The site on this 2'-5' RNA ligase superfamily protein from Nocardiaceae posed a mixed chemical problem. An exposed strand edge offered backbone hydrogen bonds, the helix beside it a largely nonpolar face, and a nearby loop acidic side chains. A minibinder had to fit all three at once. Every structure and every conclusion about binding here came from computational prediction, not measurement.

Target: MVQSVELLFDEATDVAVRAEWQRLWDAGMPSRTRVRAESNRPHITLFVARHIPPEIDELLGRRIATPSFHVRLGGLVMFGGRHVTLSRLVVPSKALLSLHRSVFDLAEHATEVTPHIRPGEWTPHVTLARRLPADQIPEAARLLDGGDIVGRASVVRRWDGDAKREWVVTAPP

Starting binder: DKDDDKKFMLVILEKLIEFLTKLGPDWIQILFRKNGKKRRLYVQYDDEIFEIRNESDLEKFKKKVRKDRKKNK

A model of the two together, with the target as the first chain:
């Protein structure tokens, strides 16, 4: 399992992404709707590692302000080969890149940091489906033929995949 | 017409996916985005980004990938 620091959205943005999850699911595709856990939320992964020491949570709380900036979820991004992770690309605004850099700089000493999370190598995205058979991609693109989702970032959470626990790390004072 | 551009670019996307599936590359990024009235299709391969606007662009991309694959055999 992995541990992560994740950016969550306001309610309107969350609902919009879940609607895309549902559209794919209703068409027989393995969207994120498949995951029933209460912790299953639309998110942007800011940092991910095998283990994030709990001391980093204190630093995040002191150094990372509650986000209040707009986000733009852009076109469909597909990662992988035969089985694909389908996502929305998030437009890498100055605010988003700055938040990502700040989180990474505080957490970079975590163990077994995954590839592609480093500043300059990071493709910000919101996952819609995992392990999608590649031959379903054209139909997925047809079903999701909407414009960008313009929304708002609202909170940064920690996810512990080993303990199956989530908590907010940027709670206001 | 907006519907004609969408149908055309979805066919191009389908052909790209079919090609990539046969090759089995481990890590490729594809971006398919509505930009105004047109869809744009981009593929990142070997740290380079290719825009695939039509079948000619797709064939050029295929040639690049096949050439690199021969060199790595």
């Amino acid at each position: 399992m992995v541990q992560s620091v994740e950016l969550l959205f306001d309610e309107a943005t969350d609902v919009a992404v879940r609607a895309e999850w549902q559209r794919l699911w209703d068409a027989g595709m393995p969207s994120r709707t498949r995951v029933r856990a209460e912790s299953n939320r639309p998110h942007i992964t800011l940092f991910v590692a095998r283990h994030i020491p709990p001391e980093i949570d204190e630093l995040l709380g002191r150094r990372i302000a509650t986000p209040s900036f707009h986000v733009r979820l852009g076109g469909l991004v597909m990662f992988g080969g035969r089985h694909v992770t389908l996502s929305r690309l998030v437009v890498p605004s100055k605010a988003l890149l700055s938040l990502h850099r700040s989180v990474f700089d505080l957490a970079e000493h975590a163990t077994e940091v995954t590839p592609h999370i480093r500043p300059g190598e990071w493709t910000p995205h919101v996952t819609l489906a995992r392990r999608l058979p590649a031959d379903q991609i054209p139909e997925a693109a047809r079903l999701l033929d909407g414009g960008d989702i313009v929304g708002r970032a609202s909170v940064v959470r920690r996810w512990d995949g080993d303990a199956k626990r989530e908590w907010v790390v940027t709670a206001p004072p | 017409d907006k519907d004609d551009d969408k149908k055309f670019m979805l066919v191009i996307l389908e052909k790209l996916i079919e090609f990539l599936t046969k090759l089995g590359p481990d890590w490729i990024q594809i971006l398919f985005r509505k930009n105004g009235k047109k869809r744009r299709l981009y593929v990142q391969y070997d740290d380079e980004i290719f825009e695939i606007r039509n079948e000619s662009d797709l064939e050029k991309f295929k040639k690049k990938v096949r050439k690199d694959r021969k060199k790595n055999k």

The starting design paired its first strand with the target's Leu76 to Gly80, laid its first helix against the target's Ala134 to Arg142, and formed salt bridges with the target's Asp145 and Asp148. Each round edited the working design, the best so far.

## Round 1: position 32

Phe32Val altered a binder strand residue that paired with the backbone of target Leu76 and packed on target Ala141. Swapping it in was predicted to weaken binding. Valine kept the backbone bond but lost Ala141, as did binder Leu10, so the ring probably helped fill the space between strand and helix.

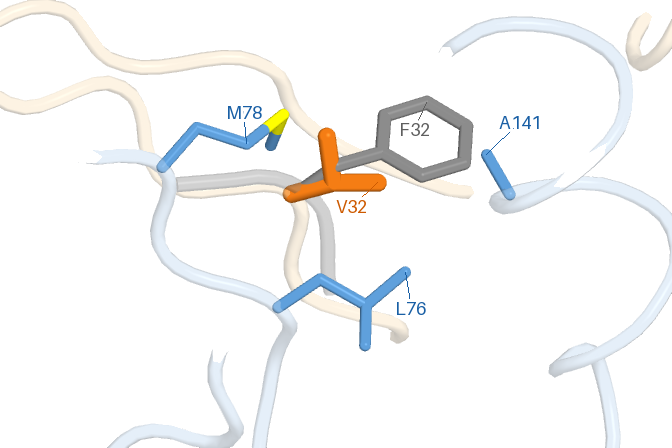
Phe32Val beside target Leu76, Met78 and Ala141, with the old side chain gray, the new one orange and target residues blue. Dashes in these pictures mark polar contacts in a single prediction; the discussion ignores those that don't recur across predictions.

## Round 2: positions 10 and 34

Leu10Val came with Lys34Gln. Leu10 had rested on target Ala141 and Arg142, while Lys34 grazed target Asp145 and Gly146. In predicted binding, this was a step backward. Val10 traded Ala141 for target Pro138, Gln34 stayed marginal, and binder Lys6 lost Arg142. Shorter reach or the lost positive charge could have been responsible.

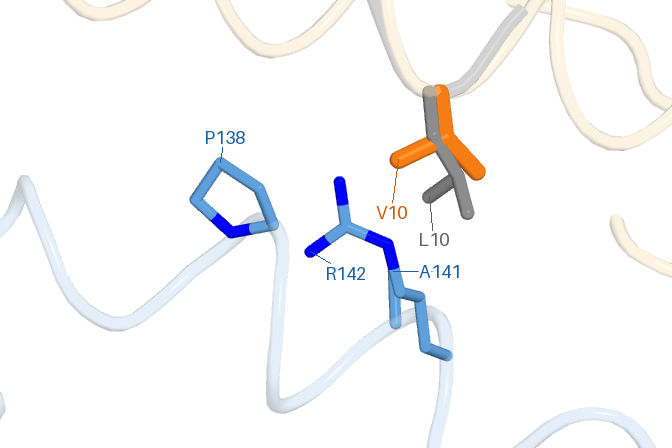
Leu10Val with target Pro138, Ala141 and Arg142.

## Round 3: positions 28, 29 and 33

The edits were Ile28Val, Gln29Met and Arg33Lys. Ile28 had bonded to the backbone of target Gly80, Gln29 had touched target Phe79 and hydrogen-bonded to Thr123, and Arg33 had lain on target Gly75 and bridged to Asp148. The modelled hold stayed about as it was. The binder shifted, bringing Val28 onto target Phe79, Met29 onto Met78 and Ile137, and Lys33 to Asp145. New contacts apparently offset lost ones, and the working design was kept.

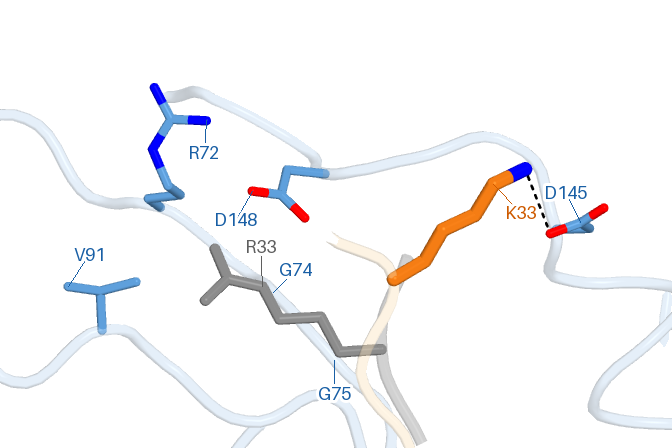
Arg33Lys with target Gly75, Asp145 and Asp148.

## Round 4: positions 10, 31 and 39

Leu10Ala, Leu31Phe and Arg39Met changed residues that touched, respectively, target Ala141 and Arg142, Gly75 and Leu89, and Asp145. This binder was predicted to underperform the working design badly, with no reliable placement. Lost packing, crowding and a missing salt bridge were all plausible causes.

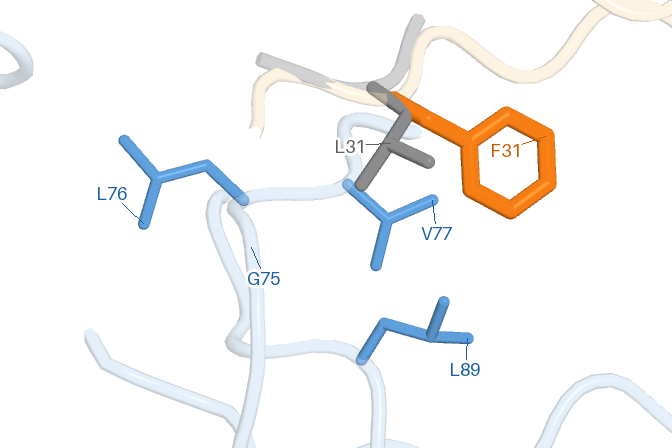
Leu31Phe with target Gly75, Val77 and Leu89.

## Round 5: position 13

Leu13Val shortened a binder helix residue that only brushed target Ile137, Pro138 and Ala141. Once it was introduced, predicted affinity was severely compromised and the pose became uncertain. Such faint contacts did not explain the loss; valine, which suits helices less than leucine, may have disturbed the binder's own fold.

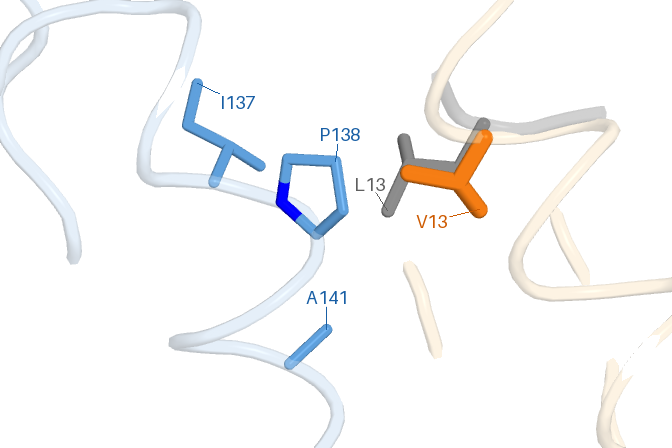
Leu13Val with target Ile137, Pro138 and Ala141.

## Round 6: positions 10, 25 and 31

Leu10Tyr, Pro25His and Leu31Phe replaced the leucines facing target Ala141 and Leu89, and a loop proline skimming target Gly80 and Gly81. Swapping them in gave a far weaker predicted binder, without a dependable pose. Leu31Phe had now featured in two such results, suggesting a poor fit for the ring, though it was never tested alone.

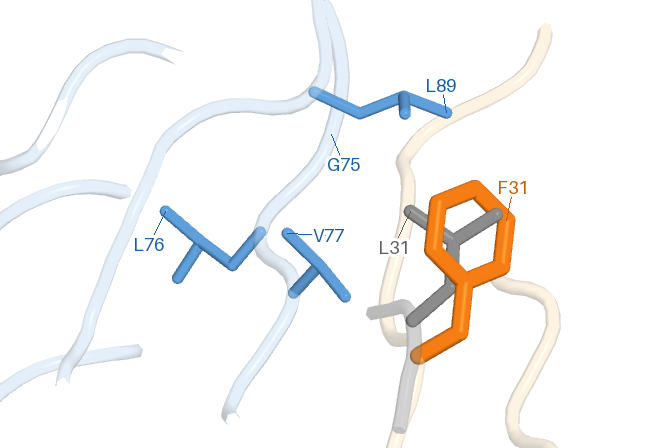
Leu31Phe with target Gly75, Leu76, Val77 and Leu89.

## Round 7: positions 10 and 31

Leu10Phe and Leu31Ile revisited the leucines on target Ala141 and Arg142, and on Gly75 and Leu89. For computed binding, the pair was neither a gain nor a loss, and was not retained. Phe10 kept both contacts and added target Asp145, while Ile31 moved to target Val77. Binder Glu14 gained a salt bridge to target Arg142 as binder Lys6 let go of it. Position 10 apparently had room for a ring.

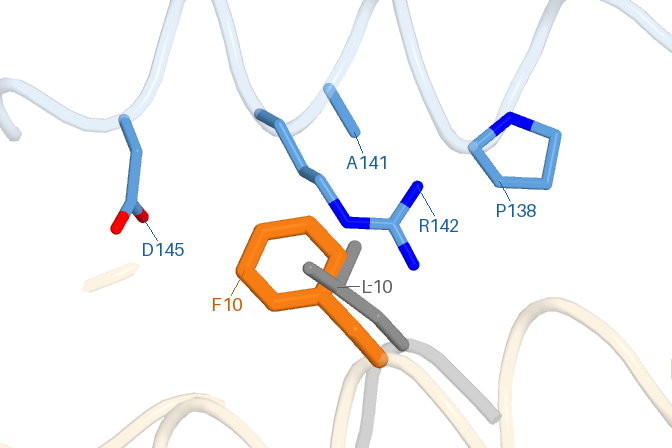
Leu10Phe with target Ala141, Arg142 and Asp145.

## Round 8: positions 30, 31 and 33

Ile30Glu, Leu31Ile and Arg33Glu all fell in the pairing strand. Ile30 had backbone-bonded to and packed on target Met78, Leu31 had touched target Leu89, and Arg33 had bridged to target Asp148. The predicted hold became far looser, and no credible pose emerged. Since Ile31 had been tolerated, the glutamates were likelier causes, one facing a nonpolar methionine and the other a like charge.

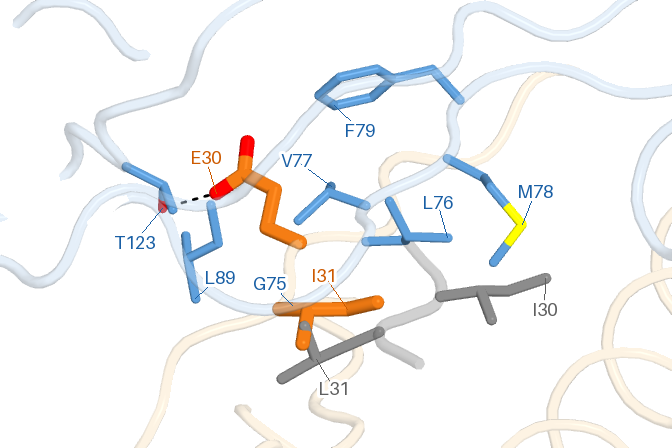
Leu31Ile and Ile30Glu with target Val77, Met78 and Leu89.

## Round 9: positions 30 and 33

Ile30Arg and Arg33Gln replaced the partners of target Met78 and Asp148. The binder bearing them fell far below the working design in the prediction and could not be placed reliably. A charge of either sign at position 30 may have been costly, but both rounds also removed Arg33.

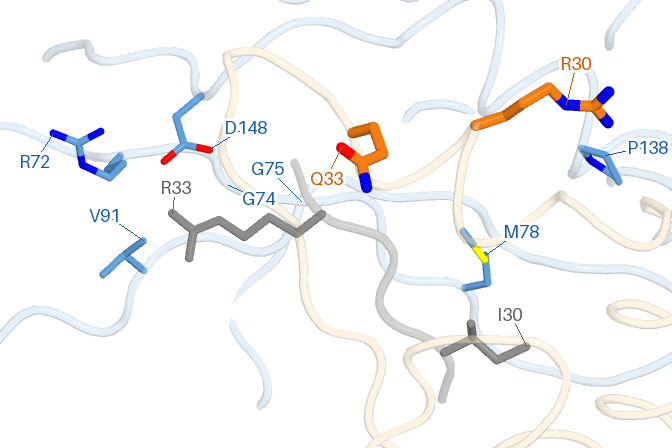
Arg33Gln and Ile30Arg, laid onto the earlier design's pose, with target Gly75, Met78 and Asp148.

## Round 10: positions 14 and 39

Glu14Ala trimmed a residue lying on target Pro138, and Arg39Lys altered one bridging to target Asp145. Together they sharply reduced predicted affinity and left the pose unresolved. Charge at position 39 was preserved, so arginine's geometry or Glu14's packing may have mattered.

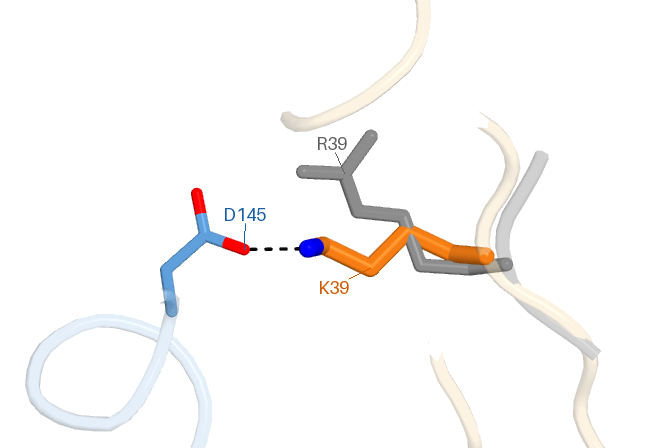
Arg39Lys with target Asp145.

## Round 11: position 33

Arg33Phe alone replaced the residue covering target Gly75 and pairing with Asp148. The swap was expected to leave a weaker binder. Phe33 scarcely reached Gly75 and could form no salt bridge, and binder Leu10 slipped off target Ala141 and Arg142. This acidic corner seemed to prefer a long, positive side chain.

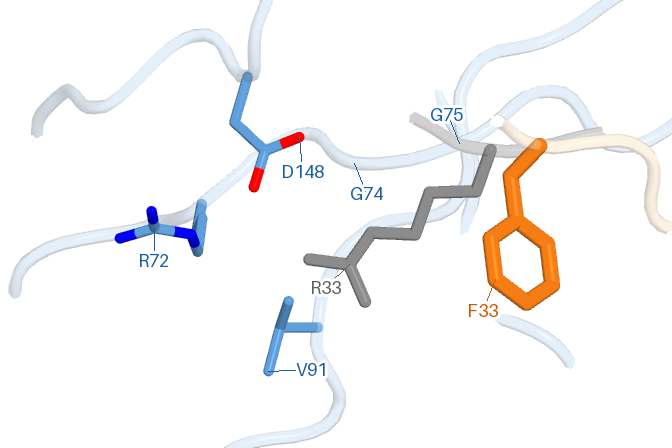
Arg33Phe with target Gly75, Val91 and Asp148.

## Round 12: positions 29 and 30

Gln29Met and Ile30Val changed the residues touching target Phe79 and Thr123, and target Met78. In predicted binding, the pair was an improvement and entered the working design. Met29 gave up the Thr123 hydrogen bond but packed on target Val77 as well as Phe79, while Val30 kept both kinds of contact with Met78. Better nonpolar coverage plausibly outweighed binder Asp3 drawing near the like-charged target Asp145, though neither edit was isolated.

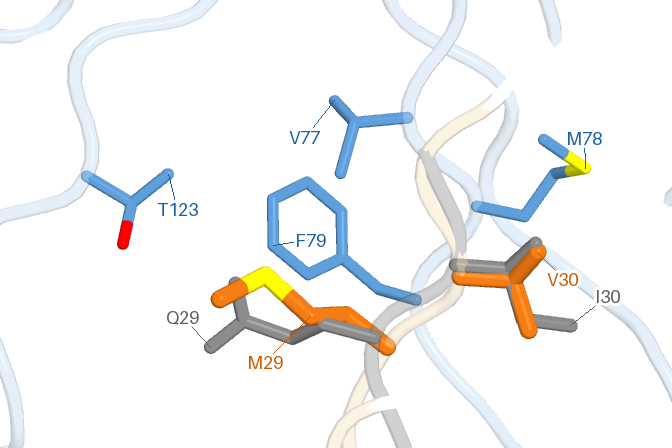
Gln29Met and Ile30Val with target Val77, Met78, Phe79 and Thr123.

## Round 13: positions 24 and 26

Gly24Asp and Asp26Asn altered binder loop residues with no lasting target contact. They loosened the modelled hold. Neither new residue engaged the target, but the pose shifted, and binder Lys6 and Leu10 lost packing on target Arg142 and Ala141, respectively. Losing glycine's flexibility may have reshaped the turn.

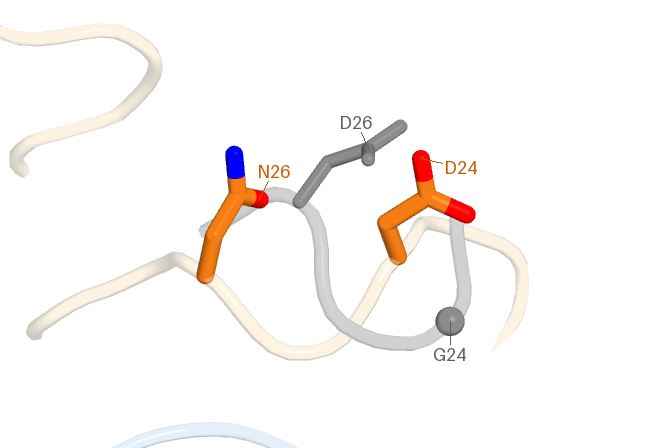
Asp26Asn and Gly24Asp, with no target residue close enough to be drawn.

## Round 14: positions 21, 26 and 33

The edits were Thr21Val, Asp26Asn and Arg33Ile. Thr21 had grazed target Ala134, Asp26 had no steady partner, and Arg33 had touched target Gly75 and Asp148. This binder was predicted to underperform the working design. Val21 and Asn26 made only glancing contacts, and Ile33 kept Gly75 without the salt bridge. That loss echoed round 11, although Asn26 had also appeared in a weaker variant.

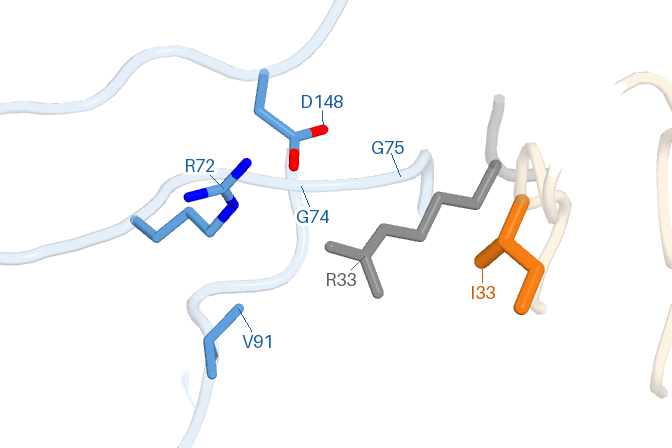
Arg33Ile with target Gly75, Val91 and Asp148.

## Round 15: positions 17, 28 and 73

Ile17Tyr, Ile28Val and Lys73Gln changed a helix residue on target Ala134 and Ile137, the backbone partner of target Gly80, and the free terminal residue. With all three introduced, computed affinity dropped steeply and no trustworthy pose remained. No contacts were available to single out a cause.

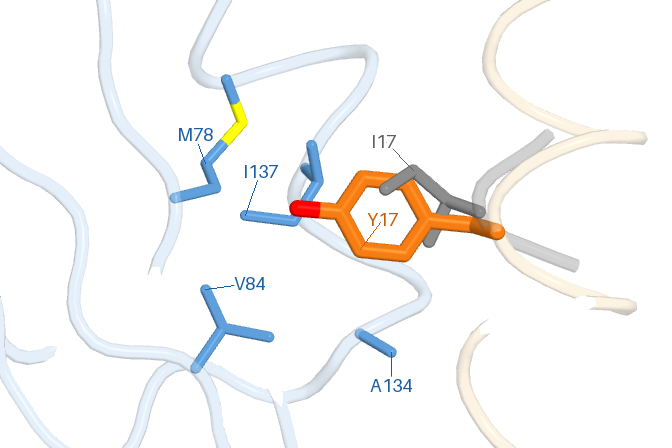
Ile17Tyr with target Met78, Val84, Ala134 and Ile137.

## Round 16: positions 11, 17 and 21

Val11Ser, Ile17Tyr and Thr21Val all lay in the binder's first helix. Val11 had no steady target contact, Ile17 packed on target Ala134 and Ile137, and Thr21 brushed Ala134. Swapping them in gave a stronger predicted binder, and all three were carried forward. Tyr17 added target Pro138, Val21 packed on target Ala134 and Asp135 and hydrogen-bonded through its backbone to target Arg82, and Ser11 stayed clear. Fuller coverage of the target helix was the likely benefit. Tyrosine alone therefore could not explain round 15.

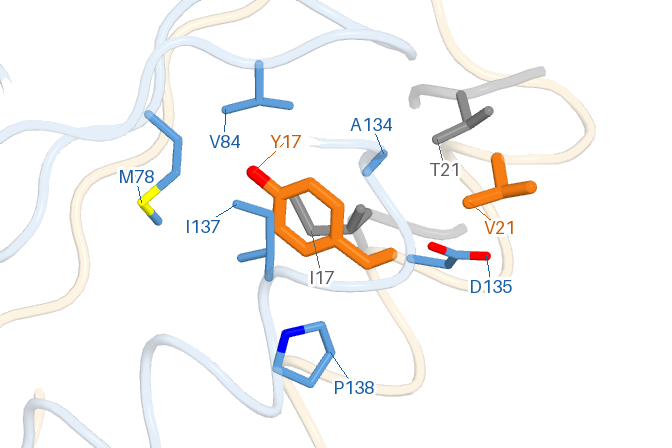
Ile17Tyr and Thr21Val with target Ala134, Asp135, Ile137 and Pro138.

## Round 17: position 27

Trp27Asp replaced a binder loop residue that packed on target Phe79 and Gly80. In predicted binding it was a step forward, and it was kept. Asp27 made no steady target contact, while binder Ile28 gained packing on Gly80. The contacts hardly explained the gain; a small polar residue may have let the loop settle more closely.

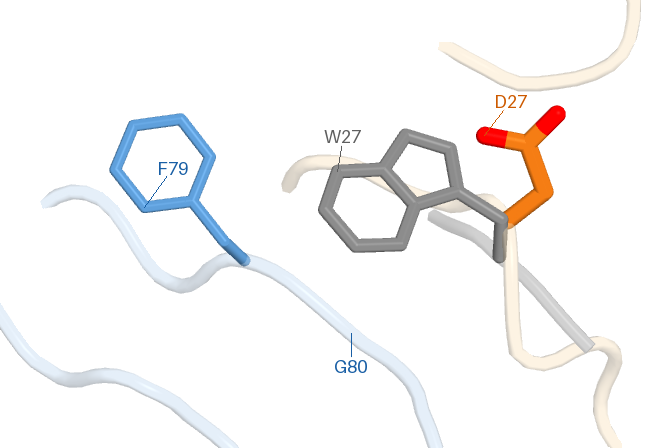
Trp27Asp with target Phe79 and Gly80.

## What the predictions favored

The best design carried Val11Ser, Ile17Tyr, Thr21Val, Trp27Asp, Gln29Met and Ile30Val. It was predicted to bind far better than the start, with a confidently modelled interface.

Final binder: DKDDDKKFMLSILEKLYEFLVKLGPDDIMVLFRKNGKKRRLYVQYDDEIFEIRNESDLEKFKKKVRKDRKKNK

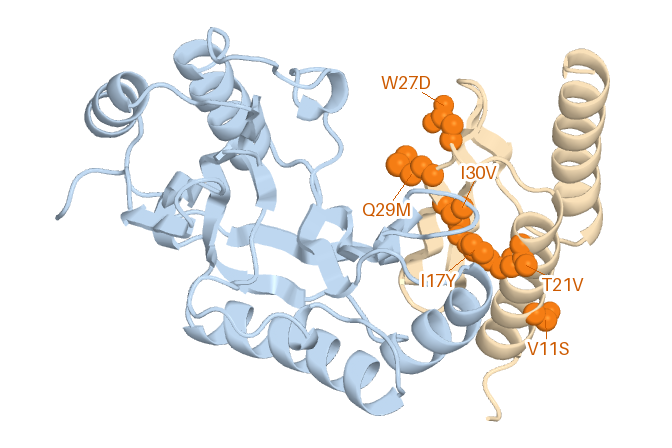
The final complex, target pale blue and binder pale orange, with side chains that differ from the start as orange spheres.

The predictions favored a binder strand whose positions 28, 30 and 32 paired with the backbone of target Gly80, Met78 and Leu76, with binder Asp26 extending the bonding to target Gly81 and Arg82. The strand's packing side chains were best nonpolar: methionine at 29, valine at 30, leucine or isoleucine at 31, and phenylalanine at 32.

Against the target helix, they favored leucine or phenylalanine at binder position 10, leucine at 13, glutamate at 14, tyrosine at 17 and valine at 21. Binder Lys6, Arg39 and Arg33 supplied positive charge for target Asp145 and Asp148, and the loop did better with aspartate than tryptophan at 27.

Single edits argued against valine at binder positions 13 and 32 and phenylalanine at 33. Combined edits argued, less certainly, against charge at 30, a ring at 31, smaller residues at 10, other non-basic residues at 33, and replacing Gly24, Asp26, Glu14 or Arg39.